Nanobody variants against a Eubacteriales polyketide cyclase

Target, a polyketide cyclase from Eubacteriales: MESMQKEIAKAFLQGVVTDKVREVYDLYTLPDFKHHNGFFSGDRESLLQGMIQSNEMFPNKKLTIKLAVAESPYVTVFSHVQITEGKEAAVVHIYRFKGEKIAEMWDISQEVSKDSPNKNGVF

Starting nanobody, numbered sequentially rather than by an antibody scheme: QLQLVESGGGLVQAGGSMRLSCAASGSIIGQIFGWHRQAPGKQRELVAAISGDSTRYDDSVKGRFTISRDNTKNTVYLQMNSLKVEDTAVYYCARVRTGWLGIENYWGQGTQVTVSS

All structures and binding effects here are computed predictions, not measurements.

Round 1. R97Y/I103V changes the binder's CDR3, where R97 rests on target F39, and I103 lies against target Q53, S54 and M57 with a backbone hydrogen bond to G50. Predicted binding deteriorates sharply, so the starting design remains the incumbent. The variant cannot be placed reliably on the target, and neither mutation can be blamed alone.

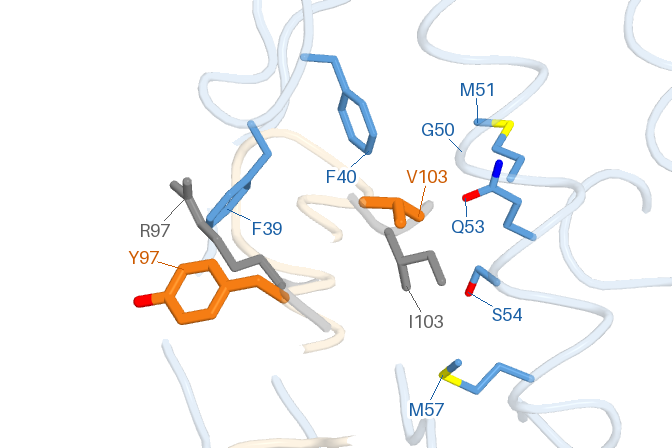
R97Y/I103V laid onto the earlier pose near target F39, G50 and M57, with old side chains gray, new ones orange and target residues blue. Each close-up shows one of several predicted models, with close polar atoms joined by dashes; the discussion ignores those that don't recur across predictions.

Round 2. L101H/E104M replaces a CDR3 leucine touching target M51 and H93, and a glutamate touching target F40. The pair is predicted to make the nanobody bind far worse. No dependable pose emerges. Burying a polar histidine in place of leucine may be costly, though E104M could also contribute.

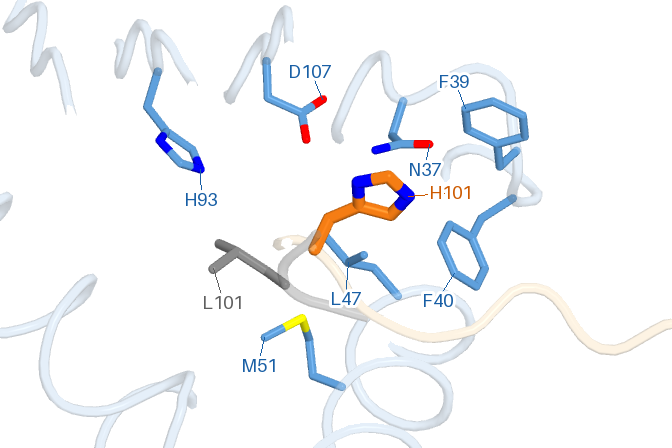
L101H near target L47, M51 and H93.

Round 3. V96L/R97K alters the CDR3 residues that meet target M57 and F39, respectively. In the prediction, this set underperforms the incumbent. Its placement is too uncertain for contacts to explain why, but keeping each residue's chemical class is evidently no guarantee.

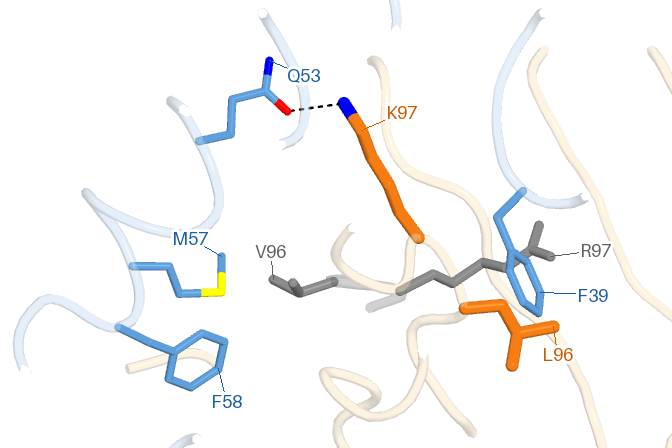
V96L/R97K near target F39 and M57.

Round 4. R56K/I103L pairs a change beside the target's G50–M57 helix with one in CDR2, where binder R56 hydrogen-bonds to the backbone of target E56 and M57 and leans on M57 and P59. Modelled binding deteriorates. There is no trustworthy pose, but lysine may not reproduce arginine's hydrogen bonds, or leucine's different branching may suit the helix less.

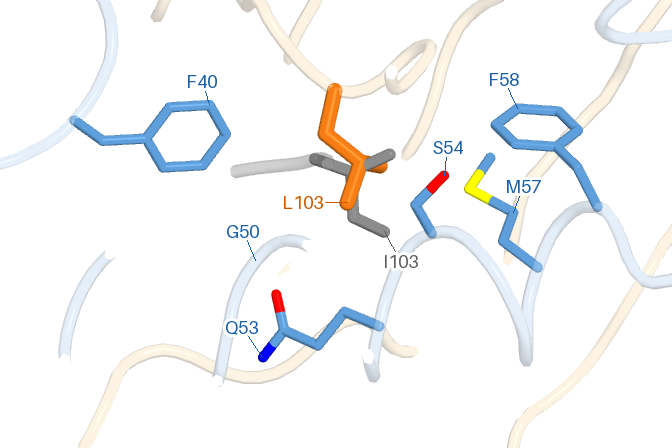
I103L beside target Q53, S54 and M57.

Round 5. S51R enlarges a CDR2 serine that only grazes target T84. This is expected to make the nanobody bind worse. The new contacts are unresolved, though a long, positive side chain may be crowded here or repelled by nearby target K87.

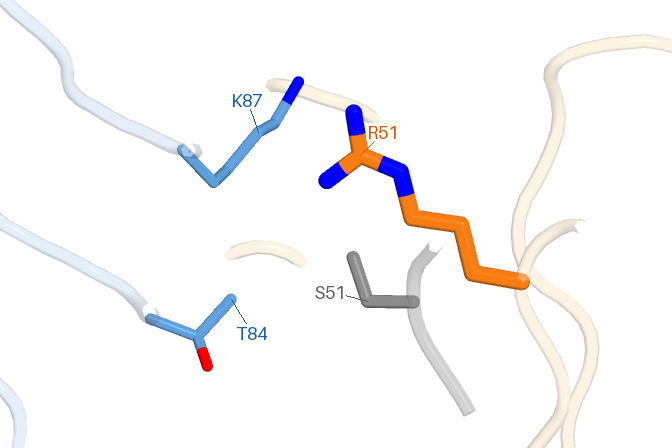
S51R near target T84 and K87.

Round 6. G34A adds a methyl group in CDR1, where the glycine just reaches target M57. The variant roughly matches the incumbent in predicted binding and is not kept. A34 still only brushes M57, so the methyl probably adds little. Elsewhere, binder W100 gains packing on target S109 and binder L101 on target L13 and V16, while binder T98 leaves target I83.

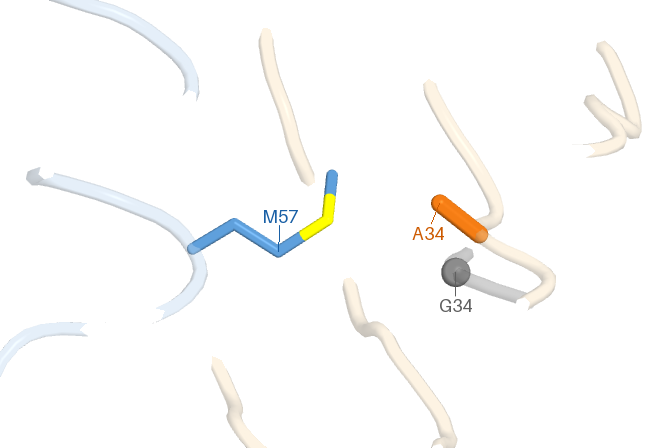
G34A beside target M57.

Round 7. W100K/L101N changes adjacent CDR3 residues. W100 sits against target I83, K87, E88, A89, V91 and E111 and hydrogen-bonds to S109, while binder L101 meets target M51 and H93. Computed binding deteriorates greatly, and no credible pose remains. Swapping both hydrophobic side chains for polar ones likely removes the loop's anchor.

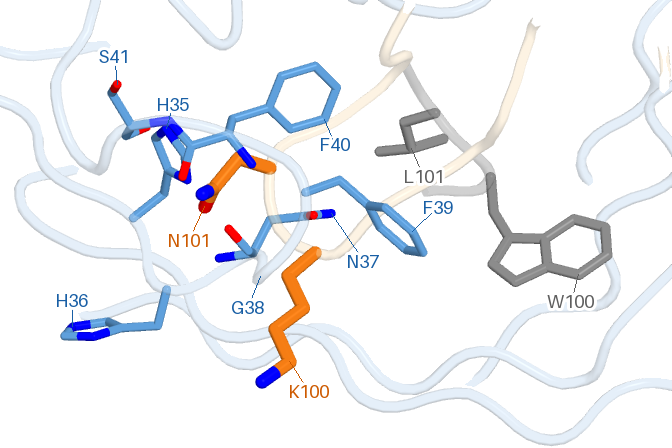
W100K/L101N laid onto the earlier pose, with target H35 through S41.

Round 8. T98L replaces a CDR3 threonine touching target I83. The nanobody is predicted to bind about as before, and the mutation is dropped. L98 keeps I83 and reaches target F58 and K87. Neighboring binder residues add contacts too, but binder I32 loses target K87. More contacts need not mean a better design.

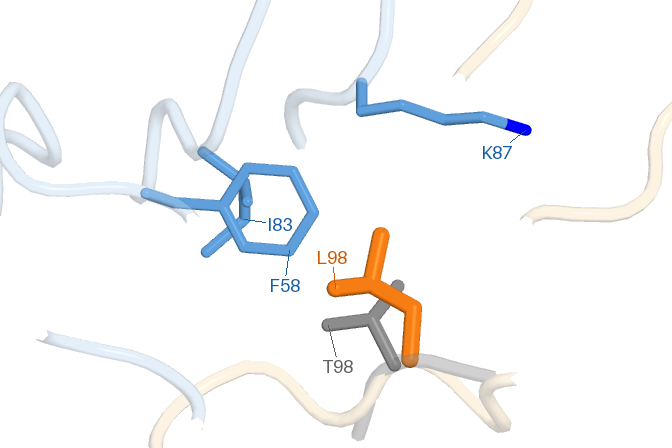
T98L among target F58, I83 and K87.

Round 9. G102S/E104K changes a CDR3 glycine that skims target F40, G50, M51 and S54, and the glutamate on target F40. This set outperforms the incumbent in the prediction and replaces it. S102 now packs against target G50 and M51, and K104 keeps F40. Binder T98, W100 and L101 gain packing on target F58, S109 and L13, respectively. Serine may fill a small gap, or lysine may offer a more suitable charge, but their effects are not separated.

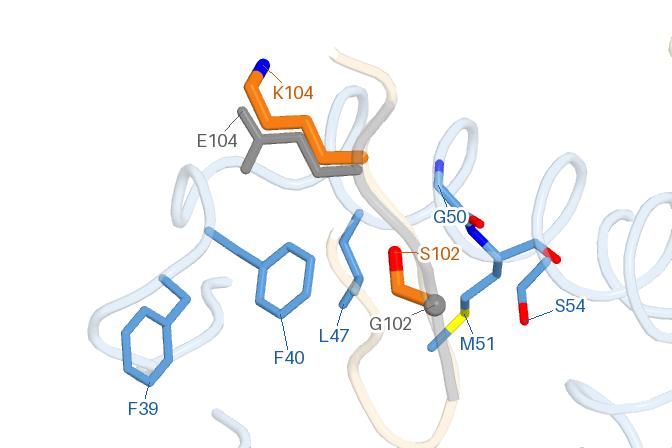
G102S/E104K near target F40, G50 and M51.

Round 10. T98V/I103F is built on the G102S/E104K design, where T98 touches target F58 and I103 keeps its contacts along the target helix. Predicted binding deteriorates steeply. No pose is reliable, though a phenyl ring may be too bulky against the helix, and losing the threonine hydroxyl could also matter.

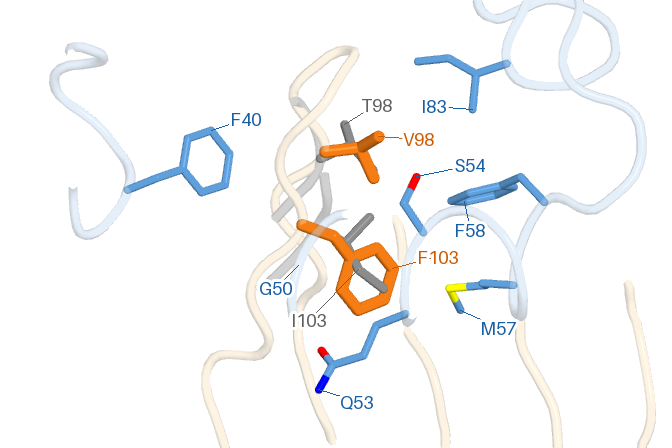
T98V/I103F near target S54, M57, F58 and I83.

Round 11. I103V alone trims the side chain lying on target Q53, S54 and M57. It makes no appreciable difference to modelled binding, so I103 stays. V103 keeps Q53, S54 and the backbone bond to target G50 but loses M57, a contact that seems dispensable. This points toward R97Y as the problem in round 1, although the background differs.

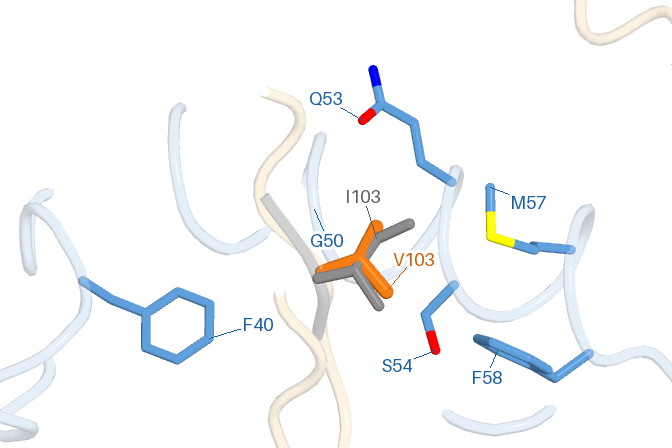
I103V beside target G50, Q53, S54 and M57.

Round 12. W100Y swaps the aromatic residue that touches target V81, I83, K87, E88, A89, V91, S109 and E111. The variant is predicted to outperform the incumbent and is carried forward. Y100 retains packing on V81, E88, A89, V91 and S109 but gives up the rest, including the S109 hydrogen bond. Binder T98 also loses target F58, and binder L101 a backbone hydrogen bond to target K61. These losses do not explain the gain; perhaps the smaller ring fits the target's strands with less strain.

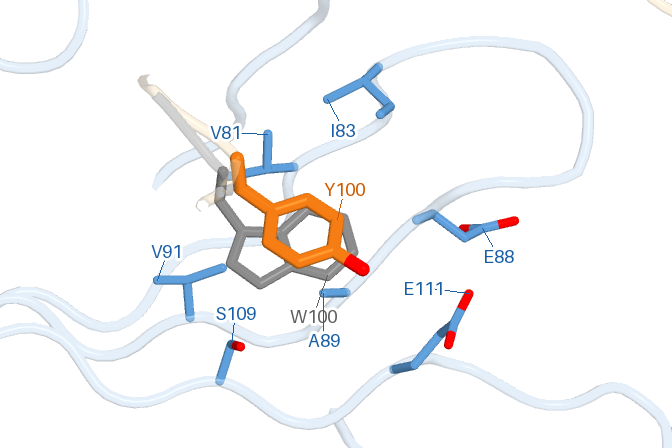
W100Y against target V81, A89, V91 and S109.

Round 13. R97I/L101W changes the arginine on target F39 and the leucine now nestled among target L13, V16, M51, H93 and M105. Computed binding deteriorates severely. I97 keeps F39, while W101 meets target L13, V17, L63, V81, V91 and H93. Binder Y100 trades target V91 and S109 for I83, and binder S102 loses target M51. The indole may displace its neighbors, though losing R97 could matter too.

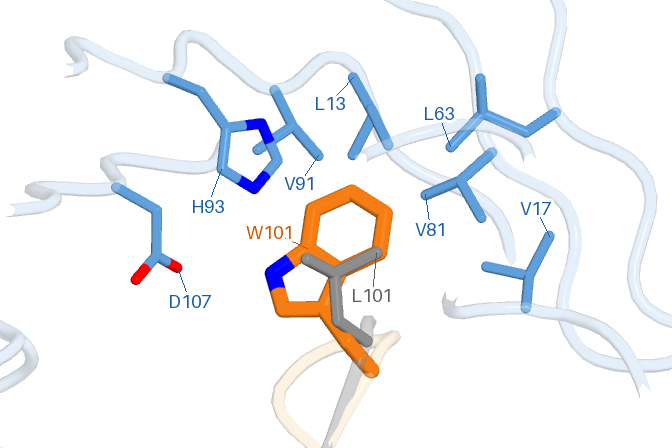
L101W among target L13, L63, V91 and H93.

Round 14. I32L/G99L alters a CDR1 isoleucine on target F58 and K87, and a CDR3 glycine in faint contact with target F40 and D107. The pair is expected to weaken binding. L32 keeps only F58, and L99 presses on target F39 and F40. Binder Y100 loses target V91, and binder L101 moves from target L13 and V16 to L63 and V81, suggesting a less favorable seating of the loop.

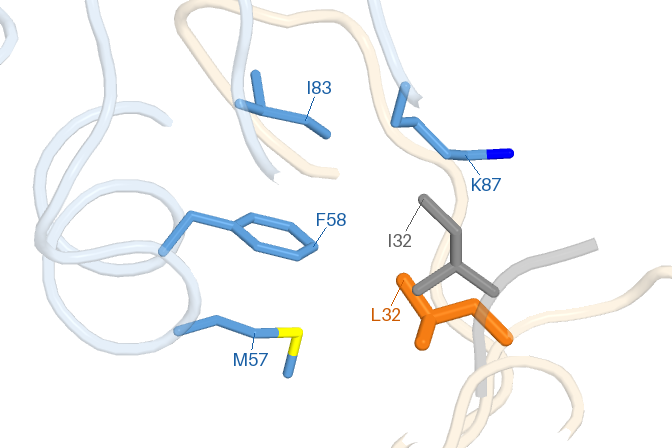
I32L near target F58 and K87.

Round 15. L101S puts a small polar residue where leucine contacts target L13, V16, M51, H93 and M105. In the prediction, it underperforms the incumbent by a wide margin. S101 retains only M51, adding a backbone hydrogen bond to it. Binder Y100 shifts toward target L13 and away from E88, A89 and S109. The likely cause is lost hydrophobic filling, which the new hydrogen bonding does not repay.

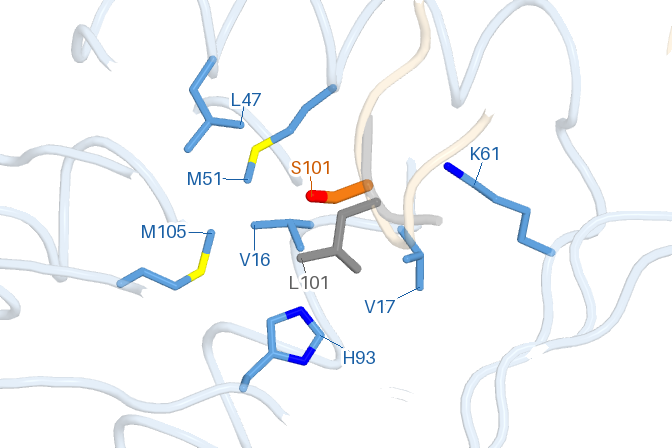
L101S near target V16, M51, H93 and M105.

Round 16. R97E/Y100G reverses the charge beside target F39 and removes the ring lying on target V81, E88, A89, V91 and S109. Predicted binding deteriorates. E97 still touches F39, but G100 scarcely reaches the strands, and binder L101 slides from target L13 and V16 toward V17, L63 and V81. Lost aromatic packing is a plausible cause, though the charge reversal may share the blame.

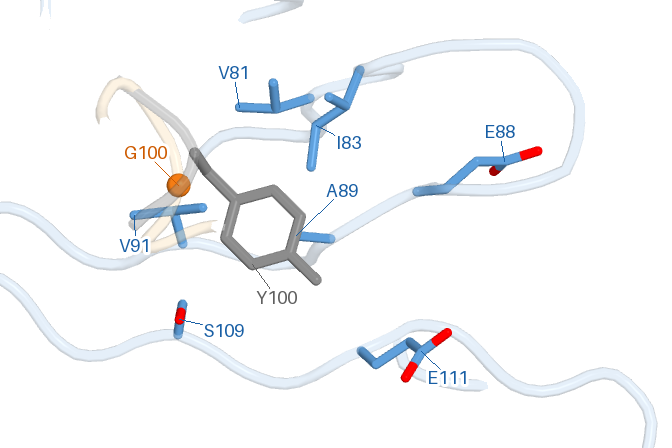
Y100G beside target V81, I83 and V91.

The best design overall carries W100Y/G102S/E104K: QLQLVESGGGLVQAGGSMRLSCAASGSIIGQIFGWHRQAPGKQRELVAAISGDSTRYDDSVKGRFTISRDNTKNTVYLQMNSLKVEDTAVYYCARVRTGYLSIKNYWGQGTQVTVSS

It is predicted to bind far better than the start, with moderate confidence in the modelled interface.

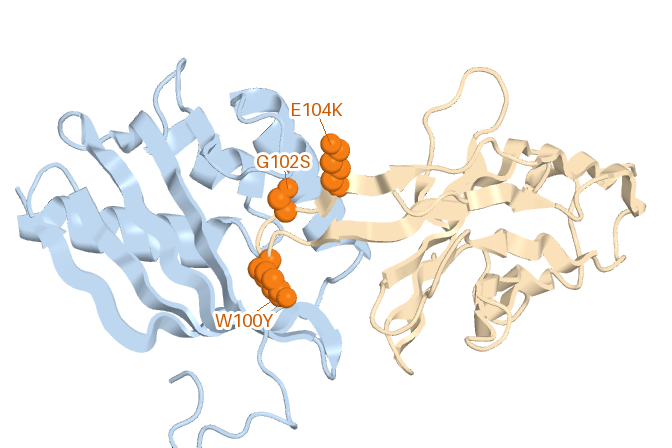
The final complex, with the target pale blue, the binder pale orange and the W100Y/G102S/E104K side chains as orange spheres.

For this target, the predictions favor an interface carried mainly by CDR3. Binder position 100 suits an aromatic ring against the target's strands, with tyrosine preferred to tryptophan. Position 101 suits a medium-sized hydrophobic residue, leucine, in the pocket around target L13, M51 and H93. Binder S102 and K104 are favored as a pair. Position 103 takes a beta-branched isoleucine or valine, with its backbone bonded to target G50.

Around that core, the predictions support keeping binder R56 at the backbone of target E56 and binder R97 on target F39, although neither arginine is ever changed alone. Extra bulk from G34A or T98L brings no predicted benefit. The predictions argue against serine at 101 and arginine at 51 and, on the weaker evidence of paired mutations, against removing the ring at 100, placing other polar residues at 101, or crowding 99, 101 or 103 with larger side chains.